# Point mutations in a nanobody designed against a bacterial recombinase

Target, a bacterial recombinase or one domain of it: MAKKPNKATKELYKKAVNFGCVVCKLHMGVYTEPCIHHLTGAGMGKKSDKIIPLCHTHHQGIEGIHHIGTKKWEKKFGSQSDLAQYFLAQD

Starting nanobody (VHH): QVQLQESGGGLVQAGGSLRLSCAVSGIIFSASLFYWYRQAPGKQRELVAIIAVDGGTSYADSAKGRFTISRDNTKNTVYLQMDNLKPEDTAVYYCNARFNFVSYWGQGTQVTVSS

Co-folded model of the target and the binder:
């Protein structure tokens, strides 16, 4: 049985869209329209509850985690867990 | 040449305070984001605090309410104010800068908190 996103999940996604790409924000201080990226590789399945907002370039584009791979991406932009901590701590 | 020079570590009794400094040269300070990490003997390095290019901050749970990261763009220096120190805060503390998507590390400064 599929479950609807609860209120907390909907608020988290709204926060992510309002925040913008975490890479662009942290490294350049600018807003870029994001997609929702679910964290991978830390012993979690693809449907992890932890998310970070990433613009196309840093998500699936030429510098994206799904394009260049997690190891290279994290070396360049920071670990997914560190980025999630920063994003989640912001209000 | 990029240099991150930590200072301000030392021996302090539990409940005490220390202020760590990270003096930065060789990169554009105002366009850099900074981290403080720490590593205790036999443990993995752990994130303590982040300060973003725009000044936004984040803290690990172990640091919240006791530690404060700050930056002074006029002195090109990042600080970590550590209050109410505990023996479990004993570690080497490292300053890390990310500028233009390249990571730079300082040499670390030892903090030892005695009971």

The site is a mostly helical surface of the target, drawn from residues in and around Val23–Met28, Glu74–Gly78 and Asp82–Gln90. Numbering is sequential along each chain and follows no antibody scheme. All structures and binding changes are computed, and none has been checked by experiment. Each variant carries a nanobody mutation and is compared with the parent, the best design up to that point.

## T57I

Thr57 in CDR2 has no assignable contacts, because the starting nanobody cannot be placed reliably on the target. With isoleucine, predicted binding is greatly improved, and this variant becomes the parent. A defined complex emerges in which the Ile57 backbone hydrogen-bonds to target Gln90. That bond does not require isoleucine, so the side chain may act indirectly, perhaps by favoring a suitable CDR2 conformation.

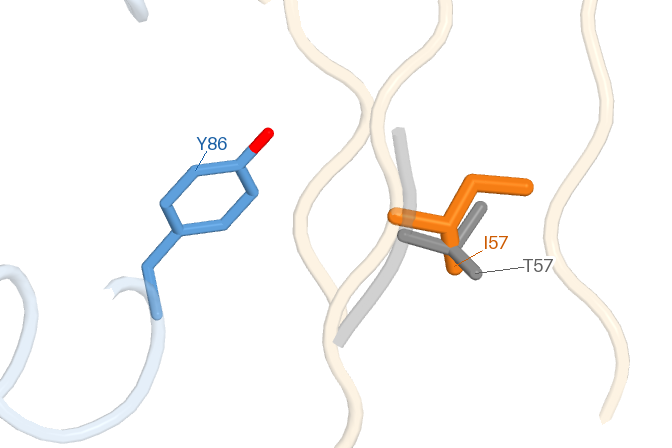
T57I near target Tyr86, with the old side chain in gray, the new one in orange and target residues in blue. Here and below, any dashes link polar atoms that lie close in one sampled model; the description keeps to bonds found in a majority of the models.

## A52V

Ala52 in CDR2 rests against target Leu26 and Tyr86. Valine is predicted to destabilize the complex severely, leaving no dependable binding orientation. Its two extra methyl groups probably do not fit between these residues.

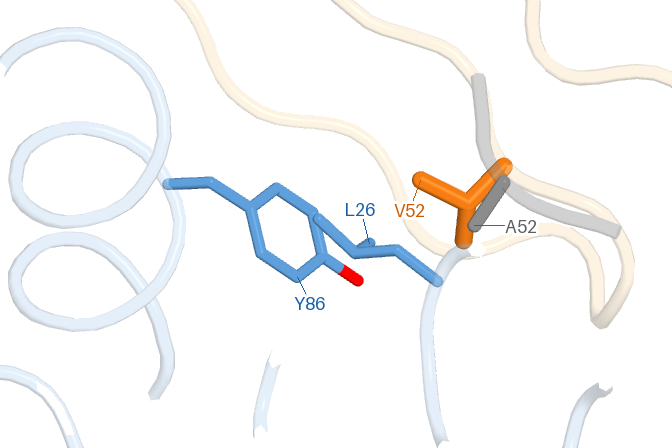
A52V with target Leu26 and Tyr86.

## S58D

Ser58, also in CDR2, lies against target Tyr86. Aspartate is expected to reduce affinity sharply. The variant has no well-defined placement, possibly because a larger, charged group is poorly accommodated beside the aromatic ring.

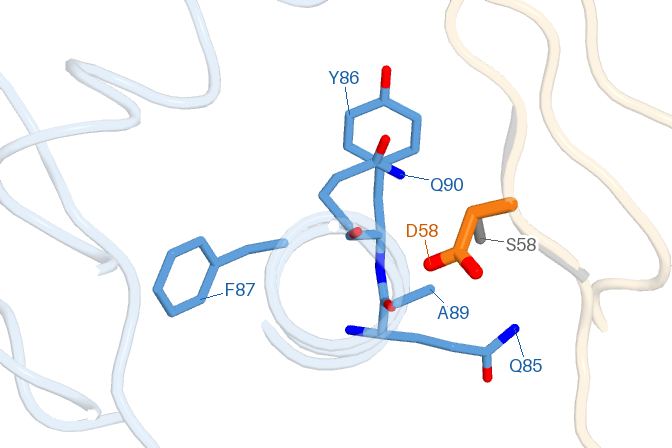
S58D laid onto the parent's pose, with target Gln85, Tyr86, Ala89 and Gln90.

## F101N

Phe101 in CDR3 contacts target His27, Met28, Lys76 and Phe77. The asparagine variant underperforms badly in silico, and its position on the target is uncertain. A small polar amide is probably a poor substitute for a ring that covers so much nonpolar surface.

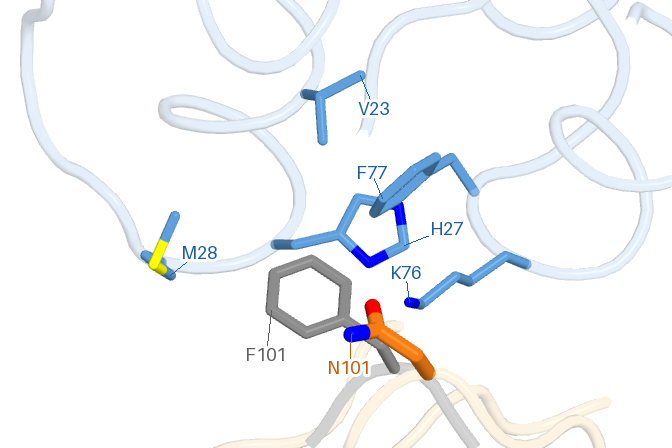
F101N among target Val23, His27, Met28, Lys76 and Phe77.

## L33H

Leu33 in CDR1 nestles against target Leu26 and His27. Histidine is expected to hurt considerably. No convincing complex forms in the model, suggesting that the polar imidazole cannot replace leucine's hydrophobic contact.

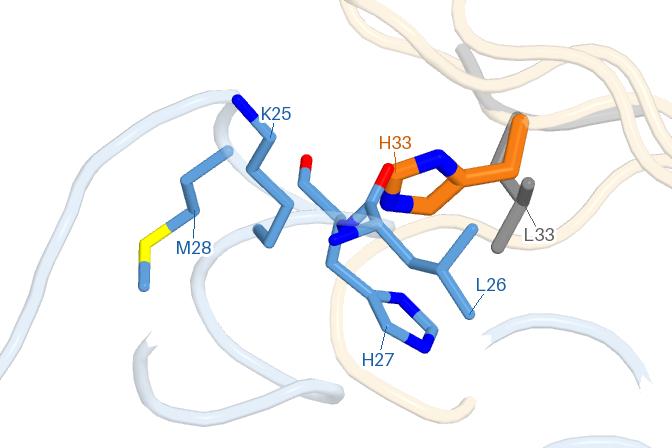
L33H laid onto the parent's pose, beside target Leu26 and His27.

## Y59W

Tyr59 in CDR2 hydrogen-bonds through its backbone to target Gln85. Predicted binding is much reduced with tryptophan, and the nanobody loses its defined orientation. The backbone bond does not account for this, although the bulkier indole might disturb the surrounding structure.

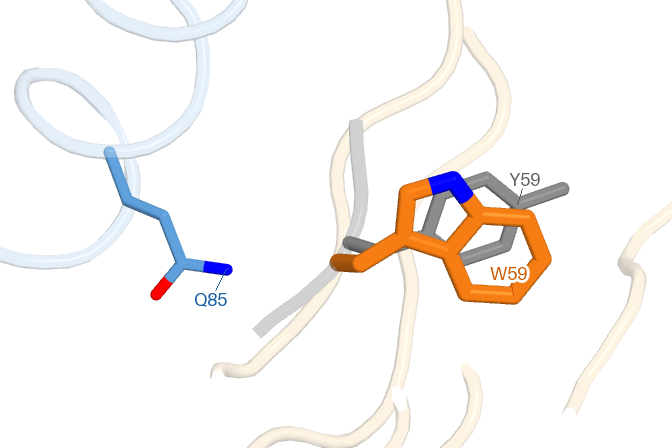
Y59W next to target Gln85.

## G56V

Gly56 in CDR2 only grazes target Tyr86. Valine here is expected to reduce affinity. Val56 packs against Tyr86, and nanobody Leu47 reaches target Gln85, while nanobody Phe101 loses target Met28. The added contacts may be outweighed by strain, since glycine permits backbone angles that branched residues resist.

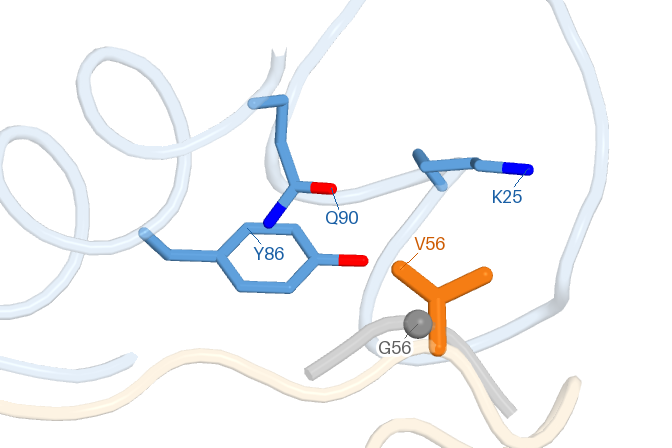
G56V with target Lys25, Tyr86 and Gln90.

## Y59T

Threonine replaces Tyr59, whose backbone bonds to target Gln85. Predicted binding is essentially unchanged, and the parent is kept. Thr59 makes only marginal contact with Gln85, so neither the ring nor that hydrogen bond appears essential. The penalty for tryptophan may therefore reflect its size.

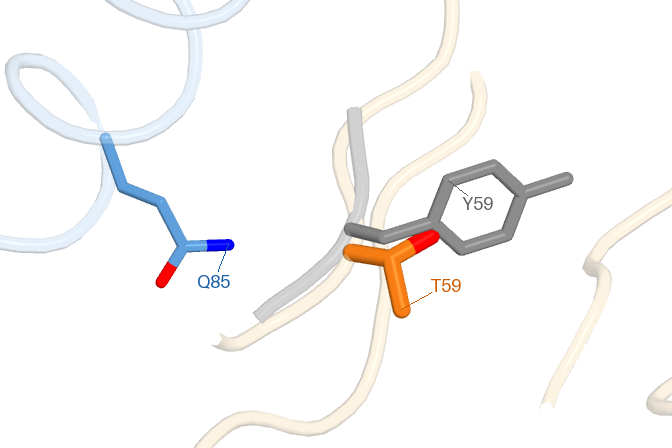
Y59T next to target Gln85.

## S58A

Alanine removes the hydroxyl from Ser58, which abuts target Tyr86. The variant outperforms the parent in silico and replaces it. Ala58 keeps the Tyr86 contact, and nanobody Leu47 now packs against target Gln85. A small nonpolar side chain probably sits more comfortably here, with no hydroxyl to strip of water.

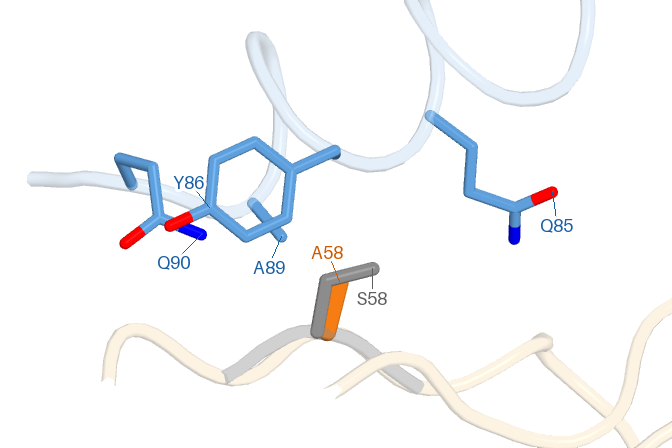
S58A with target Gln85, Tyr86, Ala89 and Gln90.

## F101I

Isoleucine takes the place of Phe101, the ring touching target His27, Met28, Lys76 and Phe77. The mutation is predicted to destabilize the complex substantially. Ile101 retains all these partners except Met28. Taken with the asparagine result, this suggests that the position needs the size or flat shape of the ring as well as its hydrophobicity.

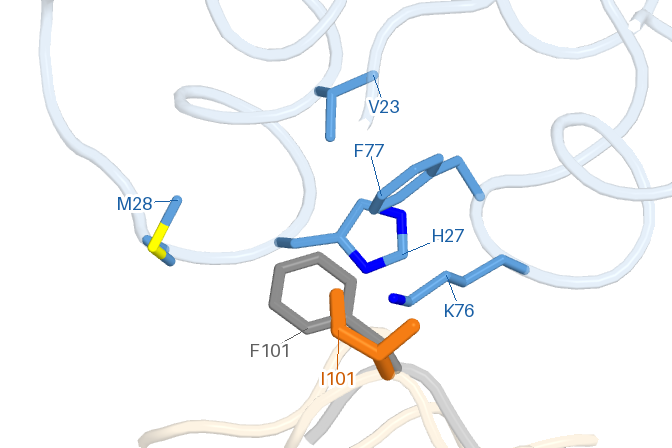
F101I among target Val23, His27, Met28, Lys76 and Phe77.

## A58Q

Ala58 presents just a methyl group to target Tyr86. Glutamine is expected to hurt a great deal. The nanobody can no longer be positioned reliably, as with aspartate, pointing to excess bulk, polarity or both.

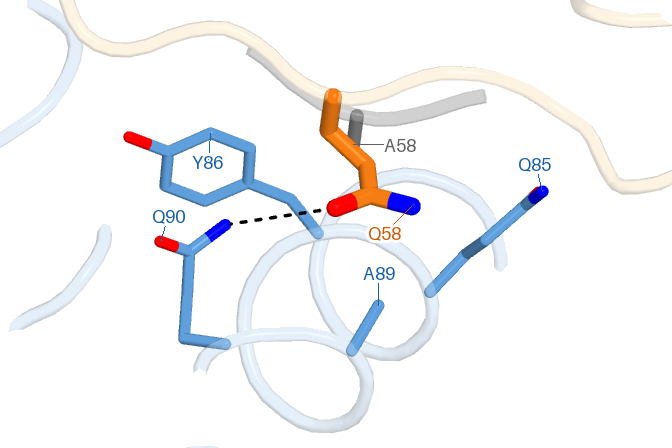
A58Q with target Gln85, Tyr86, Ala89 and Gln90.

## A58V

The same Ala58, lying against target Tyr86, becomes valine. Predicted binding is strongly reduced, even though Val58 touches target Gln85 and Ala89 as well as Tyr86. Because valine is nonpolar, size best explains the whole series: alanine and serine fit, whereas larger residues probably crowd the target helix.

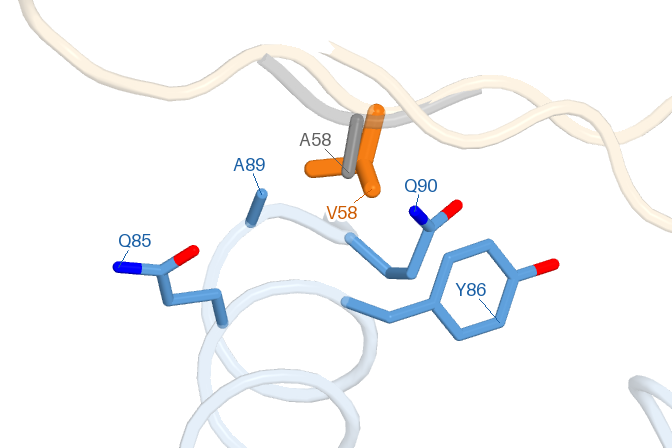
A58V with target Gln85, Tyr86, Ala89 and Gln90.

## Y35S

Tyr35 in CDR1 lightly brushes target Leu26 and Asp82. The serine variant underperforms by a wide margin in silico. Ser35 has no persistent target contact; nanobody Ile50 gains target Leu26, while nanobody Leu47 loses target Gln85. The tyrosine may fill space and support neighboring side chains, a role its light contacts would understate.

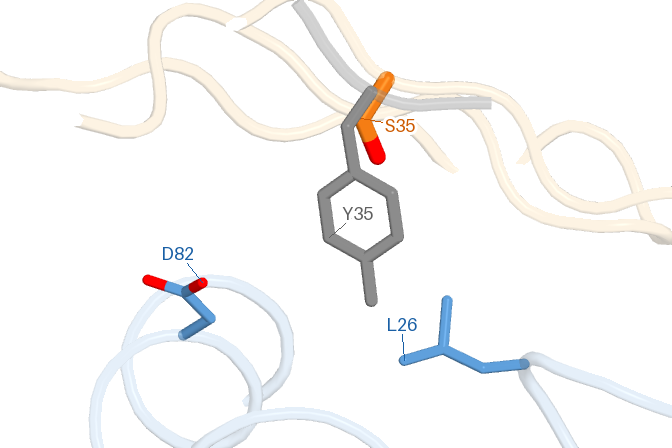
Y35S with target Leu26 and Asp82.

## D54H

Asp54 in CDR2 forms a salt bridge with target Lys25 and touches target Gly29. Histidine is expected to reduce affinity. His54 keeps the Gly29 contact but not the salt bridge, so the missing negative charge is the likely cause.

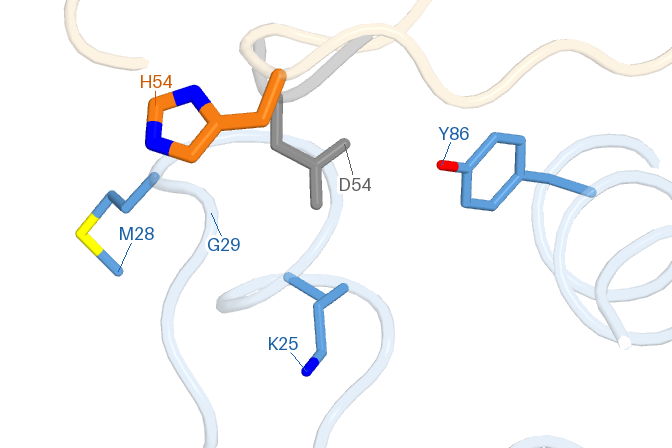
D54H with target Lys25, Met28, Gly29 and Tyr86.

## A52V in the T57I/S58A background

Ala52 still contacts target Leu26 and Tyr86 in the current parent. In this background, valine is predicted to destabilize the complex markedly. A defined complex now persists, with Val52 touching both residues, but nanobody Phe101 loses target Met28. The extra bulk gains no new partner and may push the surfaces out of register.

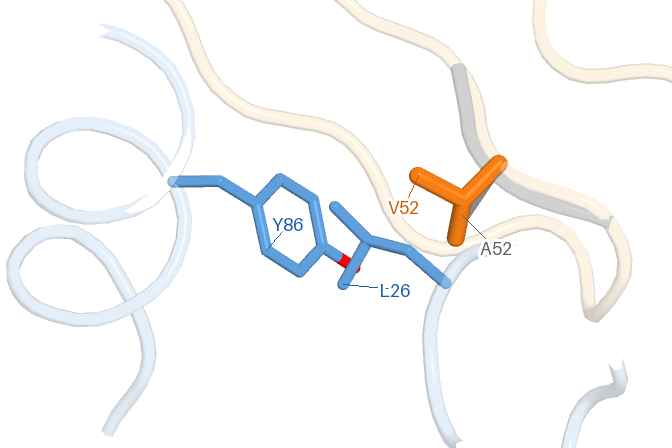
A52V in this background, with target Leu26 and Tyr86.

## R98W

Arg98 in CDR3 lies against target His27 and hydrogen-bonds to the backbone of target Lys75 and Lys76. Tryptophan is expected to enhance affinity, and the variant becomes the parent. Trp98 gives up those bonds but packs against target His27, Lys75, Lys76, Phe77 and Gly78. The broad indole probably buries more surface, and it removes a positive charge from beside two lysines.

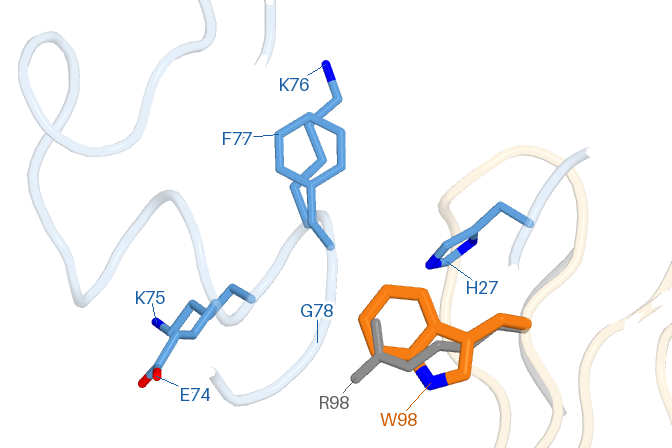
R98W with target His27 and the Glu74–Gly78 segment.

## L33K

Lysine replaces Leu33, which contacts target Leu26 and His27. Predicted binding is drastically reduced, and no trustworthy placement remains. Burying a charge against the target leucine is likely to be costly.

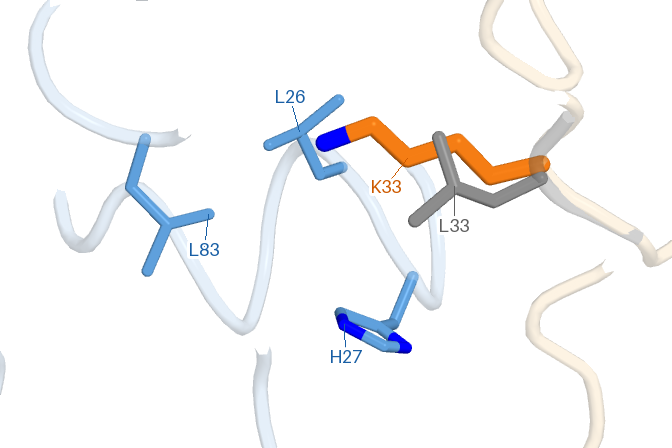
L33K laid onto the parent's pose, with target Leu26, His27 and Leu83.

## L33P

Proline is substituted for Leu33, opposite target Leu26 and His27. The variant performs about as well as the parent in silico and is not carried forward. Pro33 preserves both contacts, probably because its ring is also nonpolar. Nanobody Phe101 loses target Met28, so that loss alone is unlikely to explain the penalties in other variants.

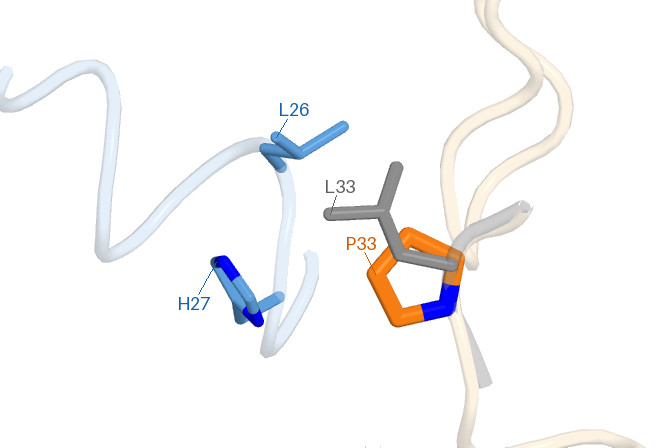
L33P with target Leu26 and His27.

## L33Q

Glutamine puts an amide where Leu33 meets target Leu26 and His27. It is expected to reduce affinity substantially. Gln33 keeps both contacts and adds a hydrogen bond to His27, but the backbone-to-backbone bond between nanobody Val53 and target Leu26 disappears. As with histidine and lysine, polarity seems to be the problem, and the new bond does not compensate.

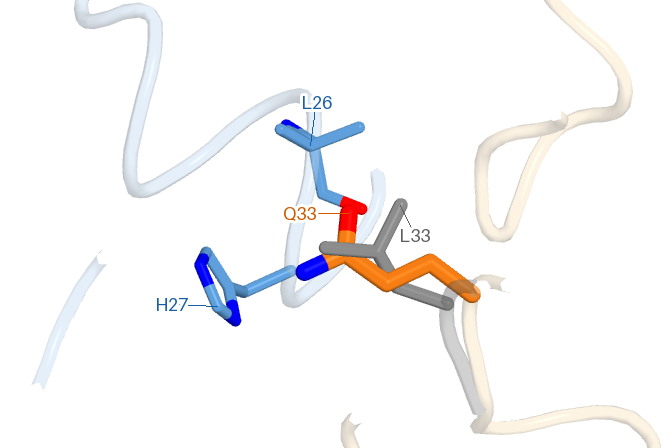
L33Q with target Leu26 and His27.

## Final design

The best design is T57I/S58A/R98W. It far outperforms the starting nanobody in silico and has a confidently modelled interface.

Final sequence: QVQLQESGGGLVQAGGSLRLSCAVSGIIFSASLFYWYRQAPGKQRELVAIIAVDGGIAYADSAKGRFTISRDNTKNTVYLQMDNLKPEDTAVYYCNAWFNFVSYWGQGTQVTVSS

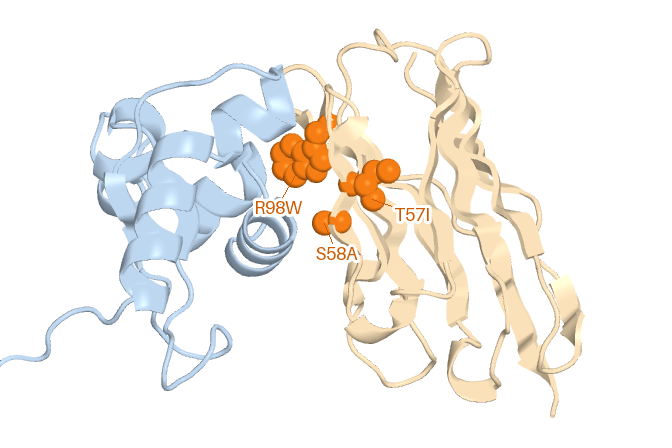
The whole final complex, with the target in pale blue, the nanobody in pale orange and side chains that differ from the start as orange spheres.

## What the target wants from a binder

The predictions favor large aromatic side chains in CDR3. Nanobody Trp98 and Phe101 together cover target His27, Met28 and the Lys75–Gly78 stretch, and neither smaller residue tried at position 101 suffices. Against target Leu26 and His27, they favor a nonpolar residue at nanobody position 33, either leucine or proline, over a polar or charged one.

Around target Tyr86, the predicted preference is for small residues: nanobody Ala52, Gly56 and Ala58. Valine is disfavored at all three, even where it adds contacts. Nanobody position 57 favors isoleucine over threonine, for reasons the contacts leave open, while position 59 accepts tyrosine or threonine but not tryptophan.

Among polar interactions, the predictions favor keeping nanobody Asp54 paired with target Lys25, and probably the backbone bond from nanobody Val53 to target Leu26. Nanobody Tyr35, which packs against target Asp82 in the final model, is much preferred to serine. Nanobody Tyr37, Leu47 and Ile50 complete the contact with target Asp82, Gln85 and Tyr86, but their preferences are untested. Overall, the models argue against crowding the Tyr86 helix, shrinking the aromatics at nanobody positions 35 and 101, or introducing polar side chains at position 33.